A glutamate sits on an exposed helix of the co-chaperone HscB homolog from Neisseria meningitidis, with more acidic residues around it and a hydrophobic stretch leading back to a loop. This surface is the site for an 80-residue minibinder.

Target sequence: MSQYFTLFRIEPAFDIDTENLEQTYRALAARFHPDKFASASAFEQKQAVMMSSTINDAYRTLKNPIDRAAYLLKTSGIDADAPEHTAFAPEFLMQQMEWRETLMEARAGNDLESLKNLDNEIRDEQEKLFCGLKQSFARQDYDTAAQQVRQGRFLDKLRNEISSAL

Starting binder: GNYRLLSIFEVKLTPRVNKKVLKYIKEGKYEEMHKYLFSLFSFLLDSKDPSEKRVLIIIPIVDENGEITVILIVLLEEPN

None of these binders has been made or tested, so all structures and binding effects are predictions.

That glutamate, target E101, initially meets binder R16, V17, K20, Y36 and L40, while the binder's first strand runs past target T86 and L93. Each variant below makes substitutions in the incumbent, the best binder so far.

## F9I and F41I

Would the F9I, F41I variant bind better or worse than the starting design? Worse, by prediction, so neither substitution is kept.

On the binder's first strand, I9 keeps target F88 and L93 but trades A87 for P90. On its second helix, I41 still meets target M97. Binder S7 loses its hydrogen bonding to target T86, which may contribute, though neither substitution can be singled out.

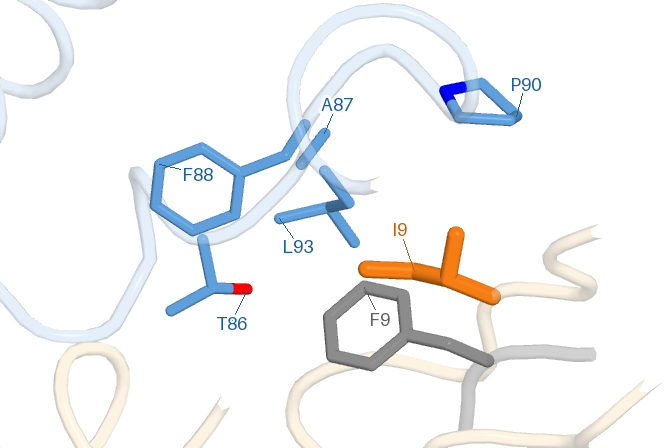
F9I beside target T86, A87, F88, P90 and L93, with the old side chain gray, the new one orange and target residues blue. Only one of the repeated predictions is pictured each time, with dashes for its possible hydrogen bonds; the description keeps to bonds found in a majority of the models.

## F9L, K48R and E52V

Is F9L with K48R and E52V predicted to improve on the incumbent? Yes, and all three carry forward.

In the binder's loop, R48 gains a salt bridge to target D81, though it remains near the like-charged target R153. V52 gives up contact with target P83, and L9 keeps only target L93. The bridge and the removal of an acid are both plausible contributors.

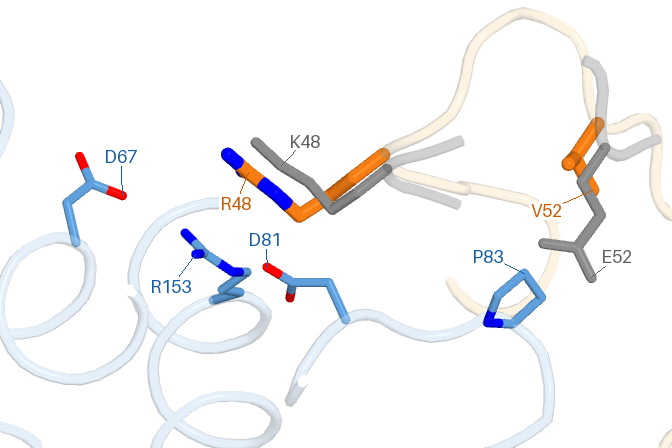
K48R and E52V with target D67, D81, P83 and R153.

## L9N

Is L9N likely to hurt the interaction? No, predicted binding stays about the same, and the incumbent keeps L9.

Asparagine rests against target L93 as leucine does. Binder S7 and L75 lose contacts with target T86, while binder F43 gains target F92 and K157. Position 9 apparently tolerates a polar side chain of similar size.

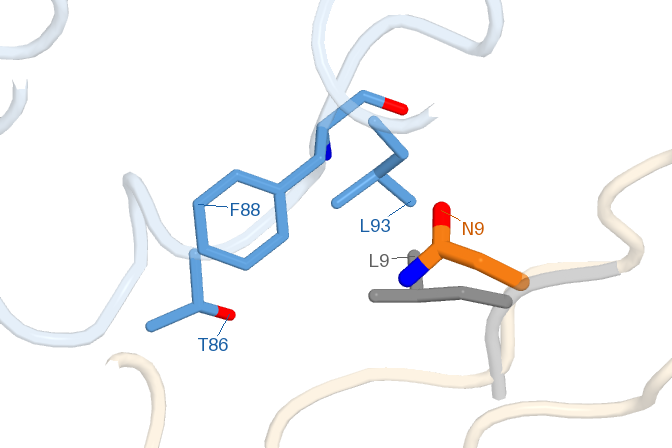
L9N with target T86, F88 and L93.

## L9N, T14S and R48K

Suppose you need a binder at least as good as the incumbent. Does L9N with T14S and R48K clear that bar? No, it is predicted to fall short and is dropped.

Binder K48 lacks arginine's bridge to target D81. In another binder loop, S14 keeps the hydrogen bond to target E98 but, without threonine's methyl group, loses M94 and M97. Since L9N alone changes little, the cost probably lies with the other substitutions or the combination.

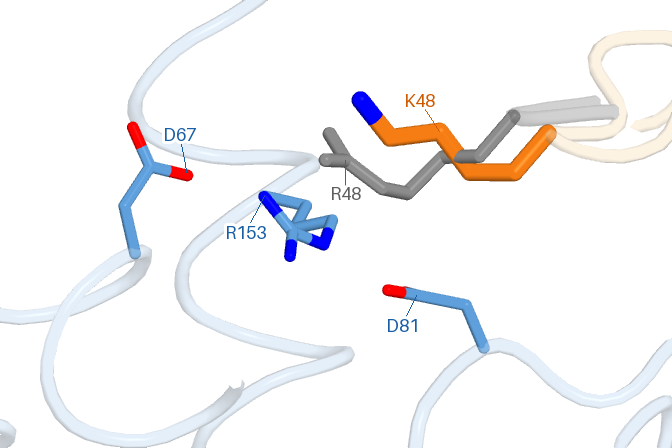
R48K with target D67, D81 and R153.

## F43E, R48Y and L75N

Would a variant with F43E, R48Y and L75N bind better or worse than the incumbent? Far worse in the prediction, so the incumbent stays.

Binder F43 lays its ring against target Q96, R100 and F154. Glutamate bridges to R100 but abandons the others and approaches the like-charged target E161. Y48 leaves target D81 for A87, F92 and Q96, N75 loses target T86, and the binder shifts position. The new salt bridge seems a poor exchange for so much disruption.

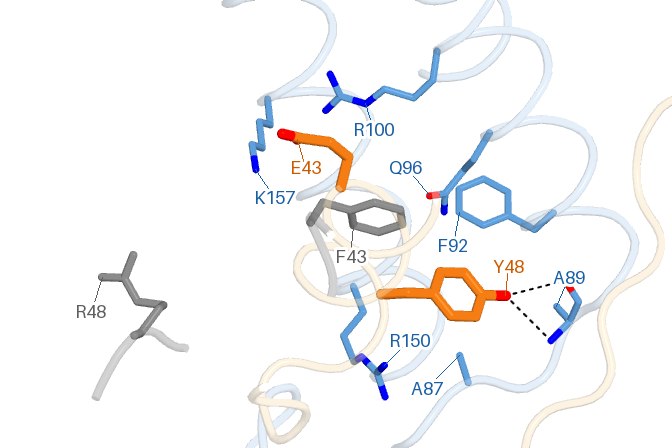
R48Y and F43E, with the old binder overlaid on the new pose, near target A87, F92, Q96, R100 and R150.

## T14S, S42G and V55K

Is the T14S, S42G, V55K variant predicted to be an improvement? Yes, and it becomes the incumbent.

Binder S14 again holds target E98 while releasing M94 and M97. Positions 42 and 55 make no lasting target contact before or after. The first strand adjusts: S7 gains a hydrogen bond to the backbone of target A87, and L6 loses its own to target T86. That rearrangement may help, but the contacts do not identify the substitution responsible.

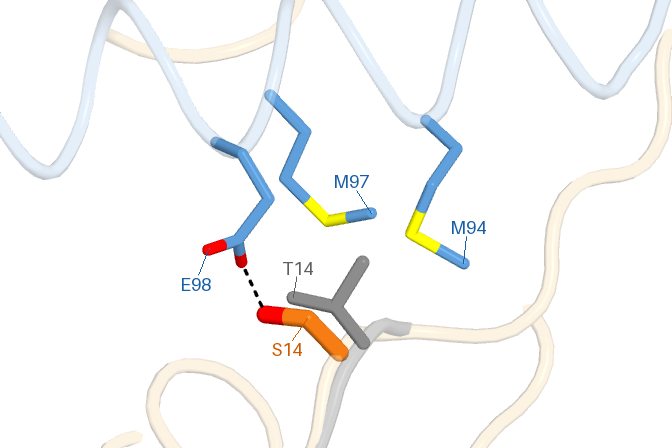
T14S with target M94, M97 and E98.

## L45A and R54Y

Are L45A and R54Y likely to hurt? No, they are predicted to help slightly, and both are kept.

On the binder's second strand, Y54 does what arginine does, hydrogen bonding to the backbone of target P83 and lying against P83 and T86. Position 45 stays off the interface, though its neighbor L44 now reaches target L93. This extra hydrophobic contact could explain the small gain.

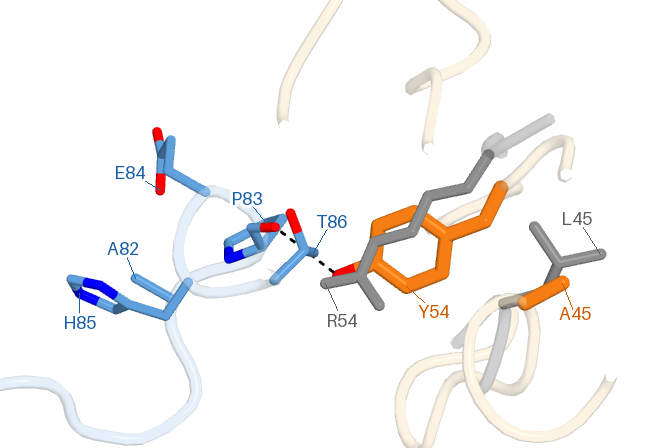
R54Y and L45A with the target loop from A82 to T86.

## L9Y, Y36K and V74Q

Does L9Y with Y36K and V74Q at least match the incumbent? No, its predicted binding falls far short, and it is discarded.

Binder Y36 both hydrogen bonds to target E101 and covers M104; lysine offers only a salt bridge to E101. Q74 loses valine's contact with target T86. The bulkier Y9 reaches that threonine's backbone, while binder S7 loses its bond to target A87. Lost packing may outweigh the new polar contacts.

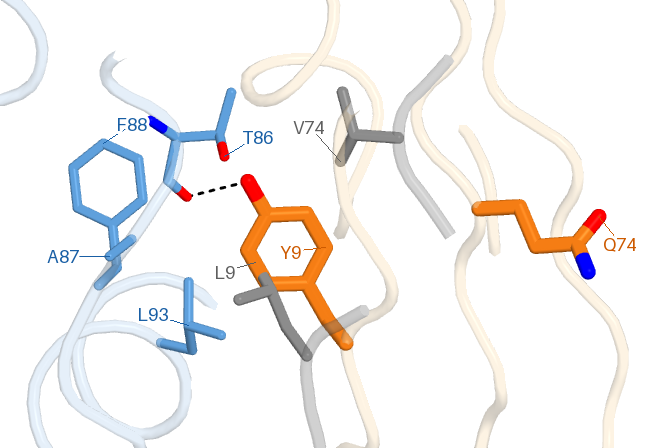
L9Y and V74Q with target T86, A87, F88 and L93.

## V11W, R48E and V52I

How would the V11W, R48E, V52I variant compare with the incumbent? It is predicted to bind far worse, so none of the three is kept.

Binder V11 fits against target L93 and M94. Tryptophan leaves L93 and extends to target M97, E98 and E101, and the binder settles differently, suggesting that the ring is too large here. Binder E48 turns repulsion from target R153 into a salt bridge without rescuing the variant, and I52 still touches target P83.

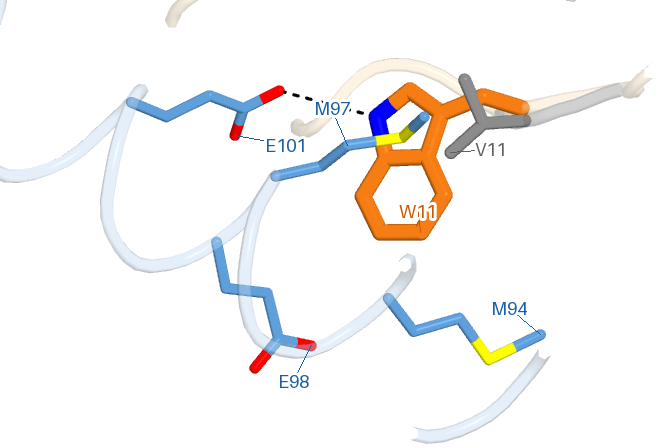
V11W, with the old binder overlaid on the new pose, beside target M94, M97, E98 and E101.

## I71K

Is I71K predicted to improve on the incumbent? Yes, slightly, and it carries forward.

Neither side chain at this position on the binder's third strand steadily touches the target. Binder L6 gains contact with target T86, but the contacts offer no direct explanation.

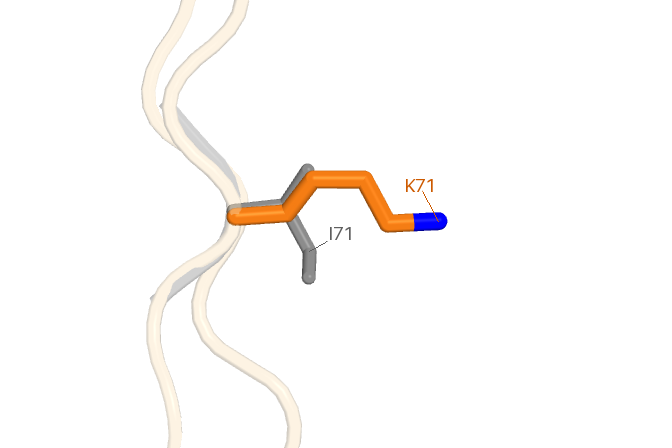
I71K, with no target residue close enough to draw.

## E10I and R48K

Is pairing E10I with R48K likely to hurt? No, the predicted interaction is about the same, and the incumbent stands.

Binder position 10 only grazes the target near P90 with either side chain. K48 loses packing against target R153 while staying near its charge. This incumbent's R48 already lacks the bridge to target D81, so lysine may have little to lose.

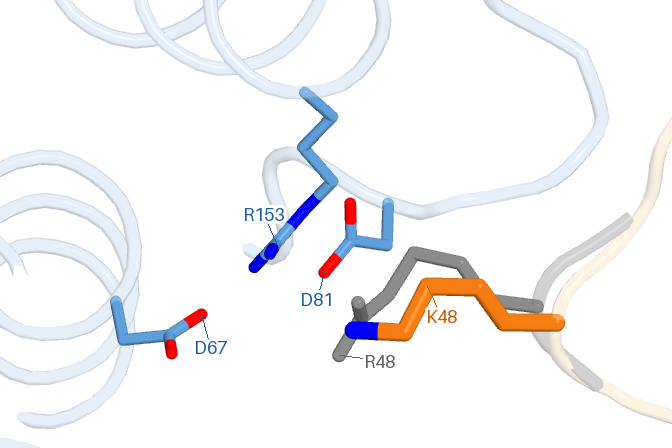
R48K near target D67, D81 and R153.

## E10Y

Is E10Y at least as good as the incumbent? Yes, it roughly matches it in the prediction, without replacing it.

Even tyrosine only brushes target P90. Binder L6 and L40 lose contact with target T86 and M104, respectively, at no evident cost. Position 10 appears too peripheral for its chemistry to matter much.

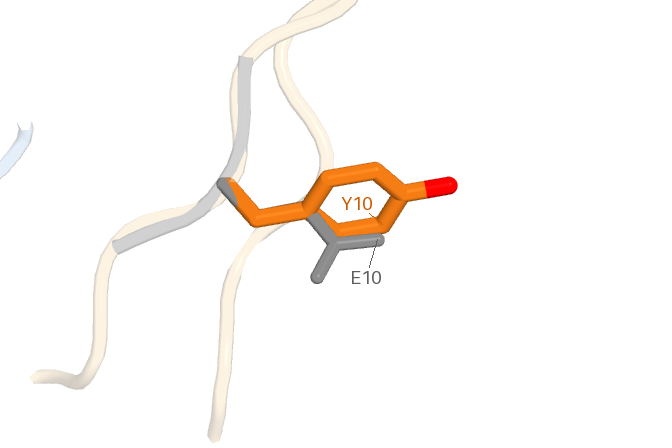
E10Y, with no target residue near enough to show.

## S14T, V52E and K71I

Would a variant with S14T, V52E and K71I, all returns to starting residues, bind better or worse than the incumbent? The prediction is worse, so the incumbent remains.

Binder T14 regains target M97 and E52 still touches target P83, but binder S7 and L9 lose their hold on target A87. An acid at 52 may be unwelcome beside a target loop carrying D81 and E84. K71I also undoes a slight gain, so the cost may be shared.

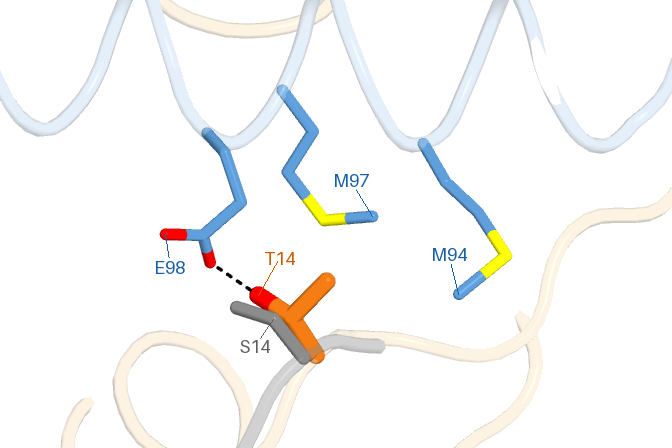
S14T with target M94, M97 and E98.

## V11I, Y36N and L40W

Is V11I with Y36N and L40W a predicted improvement? No, it is a step backward and is set aside.

Binder I11 preserves valine's contacts, and W40 adds target M97 and a hydrogen bond to E101. The short N36, however, scarcely reaches target E101 and M104. Both variants that remove Y36 fare poorly, which suggests its ring and hydroxyl matter, though neither isolates it.

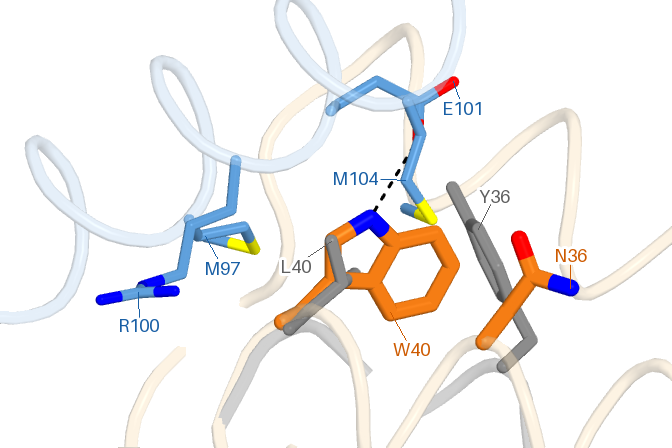
L40W and Y36N with target M97, R100, E101 and M104.

## V52D and Y54R

Are V52D and Y54R likely to hurt? Yes, predicted binding weakens, and both are dropped.

Binder D52 lets go of target P83. R54 still touches P83 but loses the backbone hydrogen bond and target T86, while binder S7 loses its bonds to the target backbone. The grip on this loop seems to loosen, again with an acid at 52.

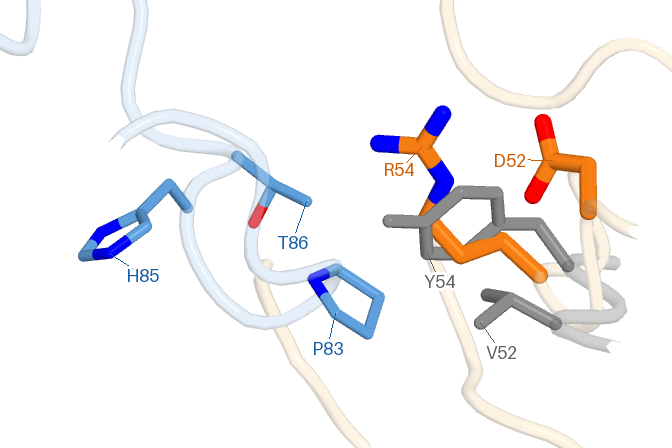
Y54R and V52D with target P83, H85 and T86.

## F43D and Y54W

Does F43D with Y54W clear the bar set by the incumbent? No, it is predicted to fall short, and neither substitution is kept.

Binder D43 bridges to target R100 and K157 and keeps F154, but loses packing against Q96 and R100 and sits near the negative E161. W54 covers target P83 and T86 without tyrosine's hydrogen bond. Either change could be costly, and once more added salt bridges bring no overall gain.

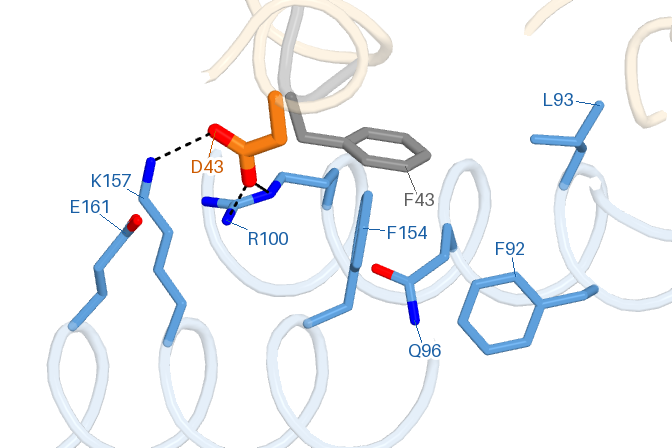
F43D with target F92, L93, Q96, R100, F154, K157 and E161.

## What the target wants

The best design is the incumbent established by I71K, which also carries F9L, T14S, S42G, L45A, K48R, E52V, R54Y and V55K. It is predicted to bind far better than the start, with a confidently modelled interface.

Its sequence: GNYRLLSILEVKLSPRVNKKVLKYIKEGKYEEMHKYLFSLFGFLADSRDPSVKYKLIIIPIVDENGEITVKLIVLLEEPN

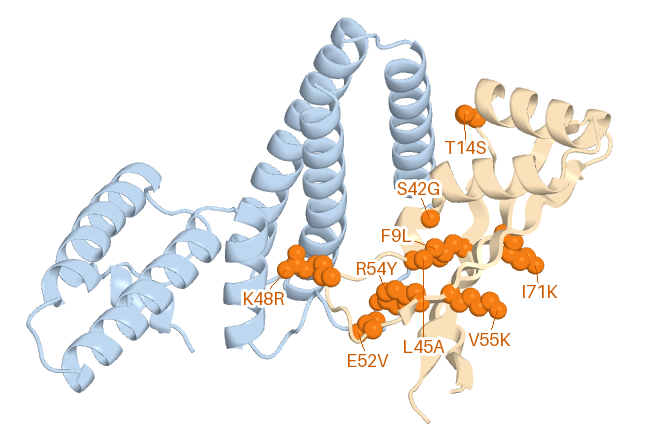
The final complex, with the target pale blue, the binder pale orange and side chains that differ from the start as orange spheres.

Along the target's helix, the predictions favor a design with hydrophobic packing bordered by polar partners. Binder Y36 and L40 cover target E101 and M104, and aromatic F43 lies against target Q96, R100 and F154. Modest side chains at binder 9 and 11 suit target L93. Binder S14 offers a hydroxyl to target E98, while R16 and K20 pair with the target's glutamates, although neither basic residue is ever varied.

At the target's loop from P83 to A87, the favored design has hydrogen bonds from binder S7 and Y54, with nonpolar valines at 52 and 74. Binder position 10 is permissive, and the value of arginine at 48 seems to depend on context.

The predictions argue against acids at binder 43 and 52, tyrosine at 9, tryptophan at 11, and replacing Y36, though each warning rests on combined substitutions. Every variant that trades the aromatic ring at binder 36 or 43 for a salt bridge is predicted to bind worse.